The target is an oxidoreductase of the short chain dehydrogenase/reductase family from Sandaracinus amylolyticus.

Target sequence: MADAQTDFGTRLPQKIAANPDKAKAIGAVFLFKINGDGGGVWTVDCKNDVGVTTGDKGGADCTLELSADDWKTISDNPGAAMQLFFTGKLKVTGNAMLATKLQQILA

Starting antibody Fv, numbered sequentially along its heavy (H:) and light (L:) chains: VH: QVQLVQSGAEVKETGESLNISCKVSGNDDESSGTSWVRQMPGNGLEWMGRIFPYLSYTNYRPSFQGHVTISADKSTSTAYLQWRSLKASDTAMYYCARAEIAETTPDIPVVLLDIWGQGTMVTVSS VL: EIVMTQSPLTLPVTPGAPASISCRSSQSLLTDNGKNYLDWYLQKPGQSPQLLIYLASNRASGVPDRFSGSGSGTDFTLKISRVEAEDVGVYYCMQTLDTYDFGQGTRLEIK

Computed backbone of the complex, before any changes:
Amino acid sequence: MADAQTDFGTRLPQKIAANPDKAKAIGAVFLFKINGDGGGVWTVDCKNDVGVTTGDKGGADCTLELSADDWKTISDNPGAAMQLFFTGKLKVTGNAMLATKLQQILA
Amino acid sequence: QVQLVQSGAEVKETGESLNISCKVSGNDDESSGTSWVRQMPGNGLEWMGRIFPYLSYTNYRPSFQGHVTISADKSTSTAYLQWRSLKASDTAMYYCARAEIAETTPDIPVVLLDIWGQGTMVTVSS
Amino acid sequence: EIVMTQSPLTLPVTPGAPASISCRSSQSLLTDNGKNYLDWYLQKPGQSPQLLIYLASNRASGVPDRFSGSGSGTDFTLKISRVEAEDVGVYYCMQTLDTYDFGQGTRLEIK
Repeated sequence: MADAQTDFGTRLPQKIAANPDKAKAIGAVFLFKINGDGGGVWTVDCKNDVGVTTGDKGGADCTLELSADDWKTISDNPGAAMQLFFTGKLKVTGNAMLATKLQQILA
Repeated sequence: QVQLVQSGAEVKETGESLNISCKVSGNDDESSGTSWVRQMPGNGLEWMGRIFPYLSYTNYRPSFQGHVTISADKSTSTAYLQWRSLKASDTAMYYCARAEIAETTPDIPVVLLDIWGQGTMVTVSS
Repeated sequence: EIVMTQSPLTLPVTPGAPASISCRSSQSLLTDNGKNYLDWYLQKPGQSPQLLIYLASNRASGVPDRFSGSGSGTDFTLKISRVEAEDVGVYYCMQTLDTYDFGQGTRLEIK
């Protein structure tokens, strides 16, 4: 159940819809590239039109690329994100500080 | 213009606790962290662990996990290396060094130890 | 943990002569982006370590151009084209991929 398709298709849209002001406080647009089986590309907008869009909507402030398995690890334990970052399993384009803000949404 | 200033030398006995500090002065990037490096008498350098306070990330060389605690106080720009119970084998020079993230994308982050403190000598006797 | 092996461990050099220090890693430090995660440090007598070279070949700020780094993958070299008296100290390589590991050090001496 804690996989990218469920998280980006259902869980995150529902969390954002339940408290859009919390999401908008993050103030950034995130592009997720989830590689491998069960992966995909999603835009998580926490700045303009708050929500989750399949594919690259454009305008991302931070791009995060990782495997579907590593996404499951972060989804189950957001504290693992920085370990994956420093070992190159979570590839971040842009400001690494923005990546820590997304953990607040996932928790 | 960034400097790392460590607390003074310590003479302790086995079983005592200790907290040594590393204060960052000057304008430093919030994304910067602090590494701790041990140098036992007559020996080389050994990385112990690091903290990035603004990334909420601390990691240790496994051999030091559970023996020492690395922490930081953001309001004072100070990192700490702490022992609950010192051993004689903890006798060493301890350096702090700024862990500067020089490049992040799209690769393993390039982290430099570009600025070092002056060292804190810790002597532990039985 | 990546084992870093330096040679020689002691390097006596006549002033003005070149010097060369080898560092080998137990696994490749080369990433897909073509970067080698290997730094060099100098610890002069009685001083804190100082960064000399990062990413195998880039000199840190203020480091004289007589210092150069080269190598890739598992084999790296630090060269000093003309050793000066101020270059005395212990040279360490360090891998920077994960949980940093230093080599055992090479002590450069003037003979």

All structures and binding outcomes here are computed predictions, not measurements.

Trial 1 makes the swaps H:F52W and H:V111A, in CDR-H2 and CDR-H3. Both original side chains rest against Phe86, on a target helix. Think of the pair as a large downgrade to predicted binding. H:Trp52 still meets Phe86, but H:Ala111 makes no steady contact. H:Ile101 gains target Phe85, while H:Thr104 loses it and H:Leu55 loses Phe86. A larger ring and a shortened side chain together may disturb the fit around Phe86.

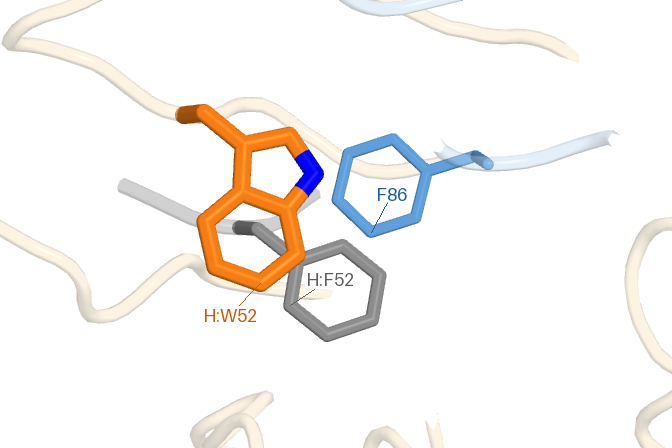
H:F52W beside target Phe86, with the old side chain in gray, the new one in orange and the target in blue. Only one of the repeated predictions is pictured each time, with dashes for its possible hydrogen bonds; some don't hold up in repeat predictions, and the text doesn't count them.

Trial 2 combines H:F52M, H:Y57R and H:V111I. All three original residues touch target Phe86, and H:Tyr57 also lies against Met82 and Gln83, hydrogen bonding to the latter. The variant is predicted to bind far less strongly than the best design so far, still the starting one. It cannot be placed reliably on the target. Removing two aromatic rings and adding a charge probably suits this largely nonpolar patch poorly.

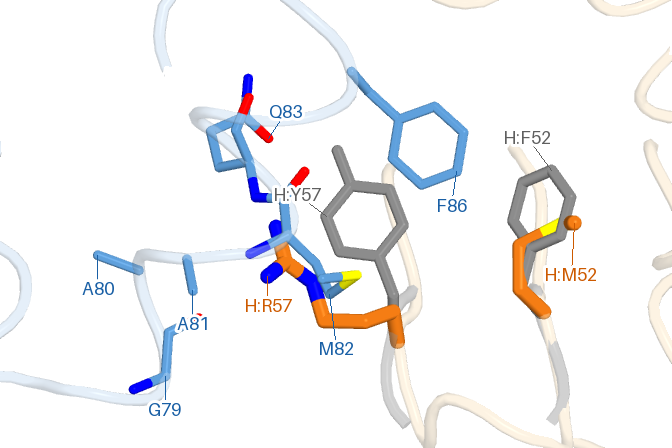
H:Y57R and H:F52M, overlaid on the earlier design's pose, with target Met82, Gln83 and Phe86.

Trial 3 introduces H:R50E, H:T105S and H:P106G. H:Arg50 sits against target Phe86. Along a target strand, H:Thr105 grazes Val92, and H:Pro106 grazes Lys91 and Thr93. This variant is probably tighter than the best design so far, according to the model, and all three swaps are carried forward. H:Glu50 has no steady contact, H:Ser105 lightly touches Val92 and Thr93, and H:Gly106 brushes Lys91. These sparse contacts do not explain the gain. Replacing proline with glycine adds flexibility and a backbone NH, which may help CDR-H3 settle along the strand, but no swap is tested alone.

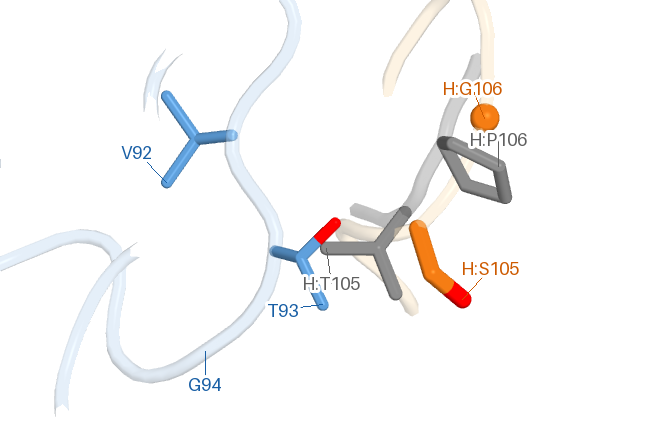
H:P106G and H:T105S with target Val92, Thr93 and Gly94.

Trial 4 pairs H:Y54I with H:D107S. H:Tyr54 makes light contact with target Met97 and Thr100, and H:Asp107 with Gly88 and Lys91. Grafting the pair onto the best design so far loosens its predicted grip. H:Ile54 has no steady contact, while H:Ser107 only skims target Phe85, Gly88 and Lys91. The cost could come from losing the ring's reach or from removing a negative charge near the lysine.

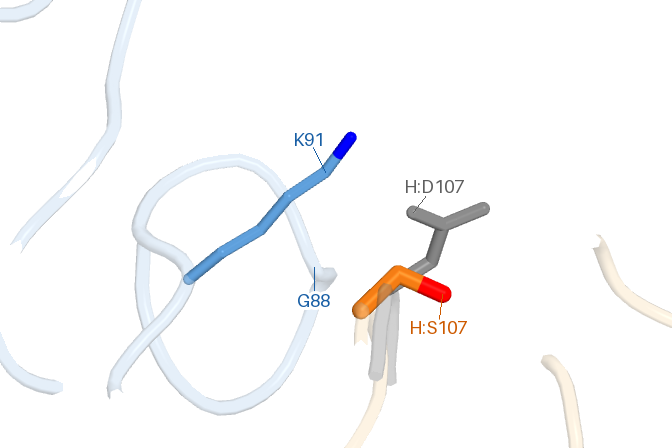
H:D107S with target Gly88 and Lys91.

Trial 5 makes H:Y57F, H:I108L and H:P109D. H:Tyr57 covers target Met82, Gln83 and Phe86, H:Ile108 grazes Phe86, Thr87 and Gly88, and H:Pro109 lies against Phe85 and Phe86. For this binder, predicted association is strongly disfavored relative to the best design so far. No dependable pose emerges. The first two swaps are conservative, so a plausible cause is exchanging a rigid, nonpolar proline for a carboxylate beside two phenylalanines.

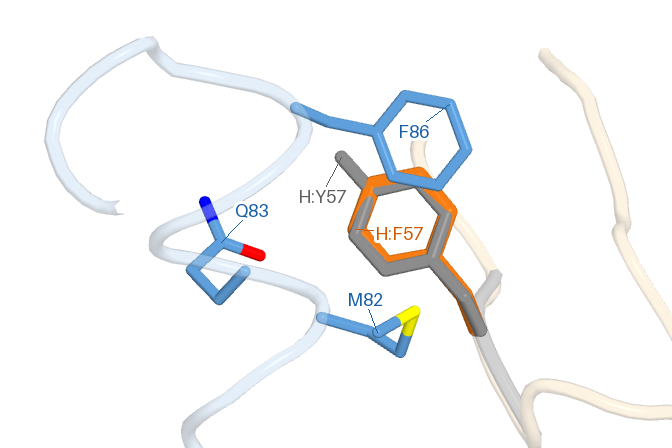
H:Y57F, overlaid on the earlier design's pose, with target Met82, Gln83 and Phe86.

Trial 6 tests H:D107F and H:V111M. H:Asp107 lightly touches target Gly88 and Lys91, and H:Val111 now only brushes Phe86. Think of these swaps as a major downgrade to modelled binding. The variant's position on the target is uncertain. Both side chains grow, which may crowd CDR-H3, and the charge near Lys91 is again removed.

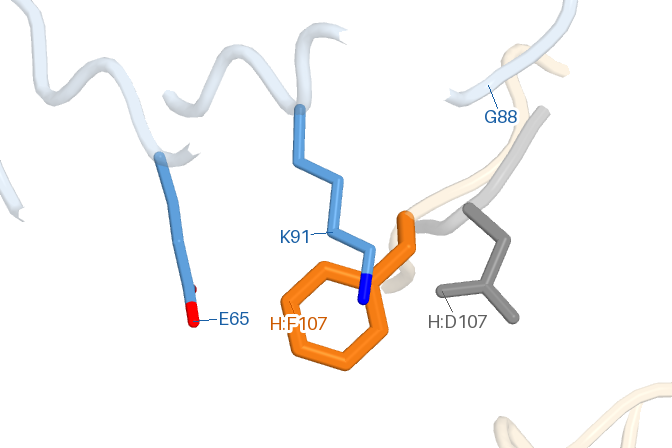
H:D107F, overlaid on the earlier design's pose, with target Glu65, Gly88 and Lys91.

Trial 7 combines H:F52L and H:T104D. H:Phe52 rests on target Phe86. In the current design, H:Thr104 contacts Phe85 and hydrogen bonds to the target backbone at Val92 and Gly94. The variant is expected to bind much less strongly than the best design so far. The model finds no reliable arrangement. Leucine gives up aromatic contact, and aspartate probably cannot reproduce threonine's mix of a hydrogen bond donor and a nonpolar methyl group.

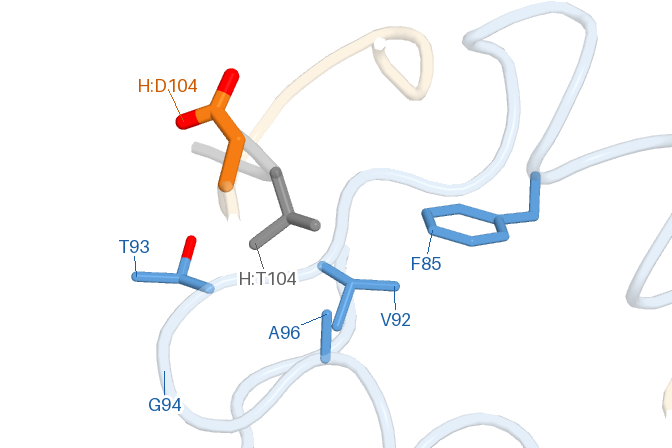
H:T104D with target Phe85, Val92, Thr93, Gly94 and Ala96.

Trial 8 introduces H:S32A, H:T104M and L:K35Y. H:Ser32 in CDR-H1 and L:Lys35 in CDR-L1 have no steady target contact, whereas H:Thr104 meets target Phe85 and the backbone of Val92 and Gly94. The prediction flags this variant as probably looser than the best design so far. H:Ala32 and L:Tyr35 remain uninvolved, and H:Met104 merely grazes Val92. The lost packing and hydrogen bonds at H:104 are the likeliest cause, although indirect effects of the other swaps remain possible.

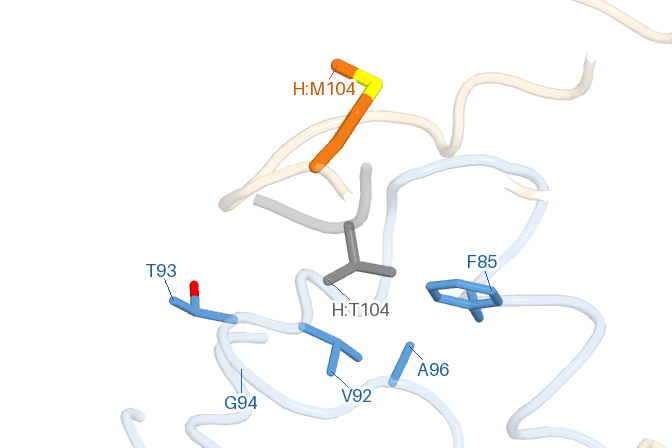
H:T104M with target Phe85, Val92, Thr93, Gly94 and Ala96.

Trial 9 makes H:E30T, H:S31N and H:D107L. H:Glu30 brushes target Met97, H:Ser31 sits against it, and H:Asp107 grazes Gly88 and Lys91. Adding these swaps to the best design so far sharply weakens its computed grip. The resulting pose is too uncertain to assign contacts. Asparagine may fit less well than serine against Met97, and leucine cannot complement the charge of Lys91.

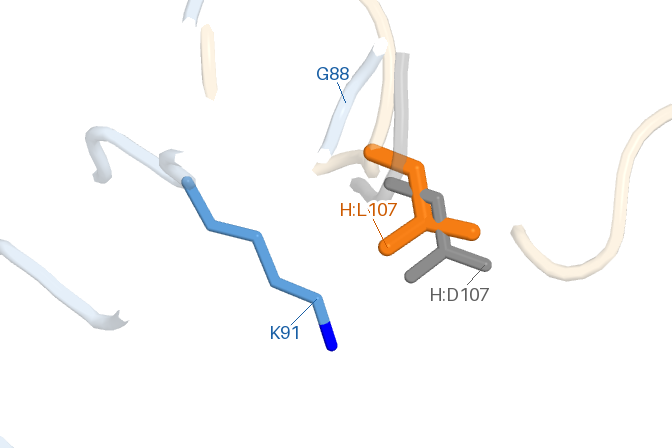
H:D107L with target Gly88 and Lys91.

Trial 10 pairs H:E30M with H:T104W. H:Glu30 lightly touches target Met97, and H:Thr104 contacts Phe85 and bonds to the backbone of Val92 and Gly94. For the binder carrying both, modelled association is heavily disfavored relative to the best design so far. H:Met30 still only brushes Met97. H:Trp104 reaches target Phe85, Ala96 and Thr100, but the backbone hydrogen bonds disappear and H:Ser31 loses Met97. The bulky ring may displace the binder, so broader contact at one position need not mean a better fit.

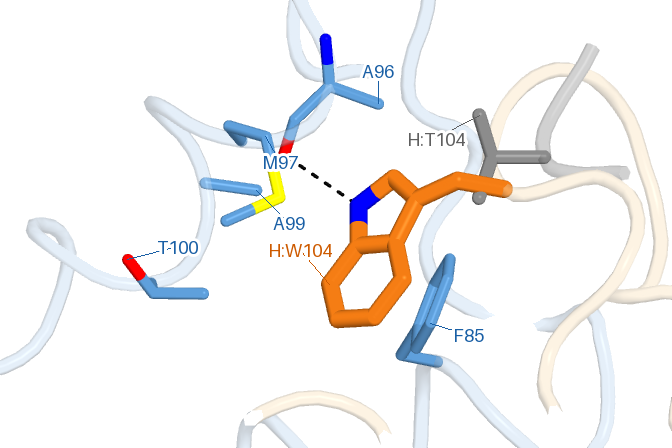
H:T104W, with the old binder overlaid on the new pose, beside target Phe85, Ala96, Met97, Ala99 and Thr100.

Trial 11 tests H:Y54R and H:L55T. H:Tyr54 skims target Met97 and Thr100, while H:Leu55 lies against Met82 and Phe86. Think of this pair as a large downgrade to expected binding. The model cannot settle on a bound pose. A charged residue and a shorter, polar one probably cover these methionines and the phenylalanine poorly.

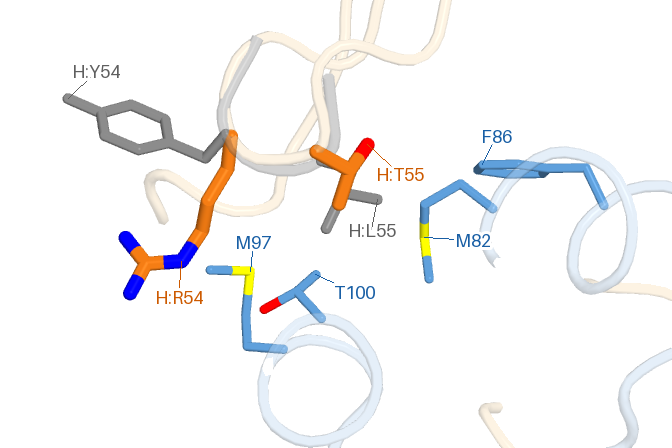
H:L55T and H:Y54R, overlaid on the earlier design's pose, with target Met82, Phe86, Met97 and Thr100.

Trial 12 combines H:L55Y and H:I108R. H:Leu55 lies against target Met82 and Phe86, while H:Ile108 grazes Phe86, Thr87 and Gly88. The variant is predicted to bind more strongly than the best design so far, and both swaps are carried forward. H:Tyr55 keeps Met82 and Phe86 and adds Phe85 and Thr100. H:Arg108 rests on Thr87 and Gly88 and hydrogen bonds to the Thr87 backbone. H:Thr104 gains target Ala96 but loses its bond to Gly94. Tyrosine likely fills the space between the helices better, while arginine offers a long donor to exposed backbone at a helix end. Their contributions cannot be separated.

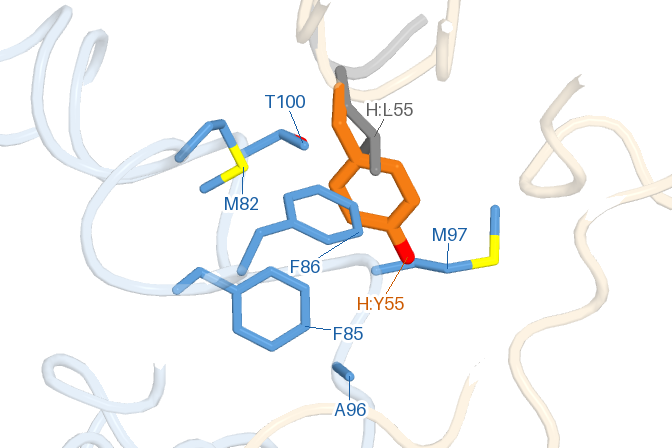
H:L55Y with target Met82, Phe85, Phe86, Ala96, Met97 and Thr100.

Trial 13 introduces H:F52I, H:D107W and H:P109M. H:Phe52 contacts target Phe86, H:Asp107 brushes Lys91, and H:Pro109 lies against Phe85 and Phe86. The model flags this variant as probably far looser than the best design so far. It yields no trustworthy pose. Although all the new side chains are hydrophobic, they may lack the shape that the ring at H:52 and the proline provide, and the charge near Lys91 is lost again.

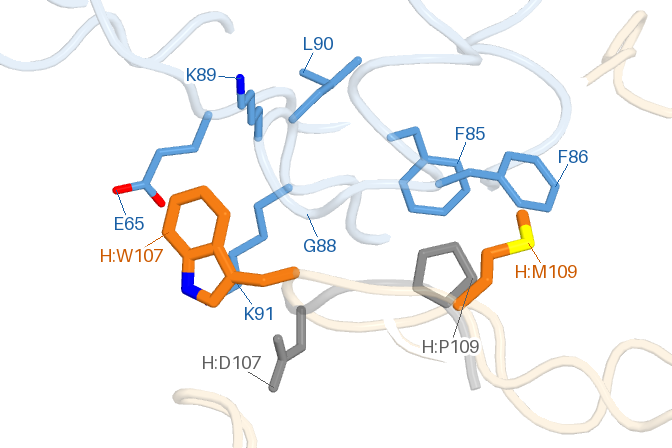
H:D107W and H:P109M with target Glu65, Phe85, Phe86, Gly88, Lys89, Leu90 and Lys91.

Trial 14 makes H:Y57E and H:I101L. H:Tyr57 covers target Met82, Gln83 and Phe86, and H:Ile101 also contacts Phe86. Grafting these swaps onto the best design so far greatly loosens its predicted grip. No reliable placement is found. Glutamate probably substitutes poorly for a ring on this nonpolar surface, though the altered branching at H:101 may also matter.

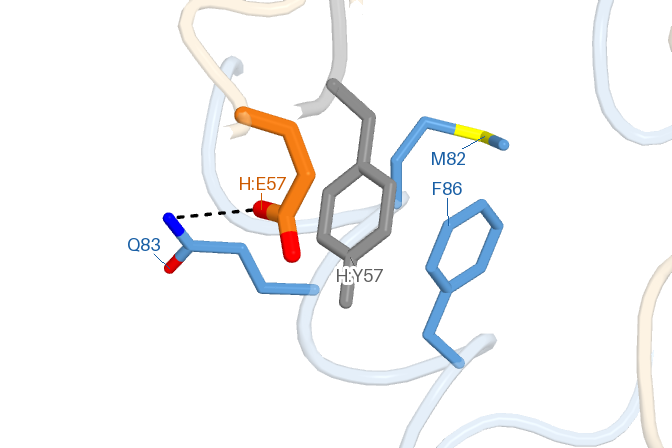
H:Y57E, overlaid on the earlier design's pose, with target Met82, Gln83 and Phe86.

The best design overall comes from trial 12 and carries H:R50E, H:L55Y, H:T105S, H:P106G and H:I108R. It is predicted to bind far better than the start, with a confidently modelled interface.

Final sequence: VH: QVQLVQSGAEVKETGESLNISCKVSGNDDESSGTSWVRQMPGNGLEWMGEIFPYYSYTNYRPSFQGHVTISADKSTSTAYLQWRSLKASDTAMYYCARAEIAETSGDRPVVLLDIWGQGTMVTVSS VL: EIVMTQSPLTLPVTPGAPASISCRSSQSLLTDNGKNYLDWYLQKPGQSPQLLIYLASNRASGVPDRFSGSGSGTDFTLKISRVEAEDVGVYYCMQTLDTYDFGQGTRLEIK

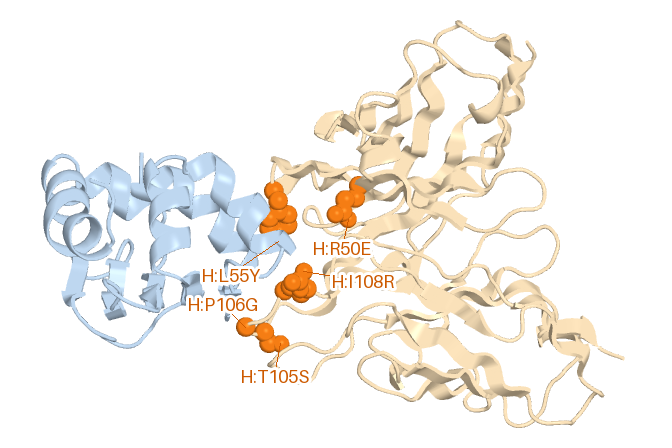
The final complex, with the target in pale blue, the binder in pale orange and side chains that differ from the start as orange spheres.

The predictions favor a heavy chain that encloses target Phe86 and its neighbors with well-fitted nonpolar side chains. H:Phe52, H:Tyr55, H:Tyr57, H:Ile101 and H:Pro109 all meet Phe86, and the two tyrosines also cover Met82. H:Tyr55, H:Thr104 and H:Pro109 contact Phe85. Target Met97 is met by the small H:Ser31 and by H:Tyr54, which also hydrogen bonds to its backbone. At the rim, the favored design engages more target backbone, with H:Arg108 bonding to Thr87 and the main chain of H:Gly106 bonding to Val92.

The predictions also favor keeping a small, hydroxyl-bearing threonine at H:104 and aspartate at H:107, near target Lys91. They argue against charges at H:54, H:57 or H:109, extra bulk at H:104 or H:107, and replacing H:Phe52. Because every trial combines swaps, these preferences for individual positions remain inferences.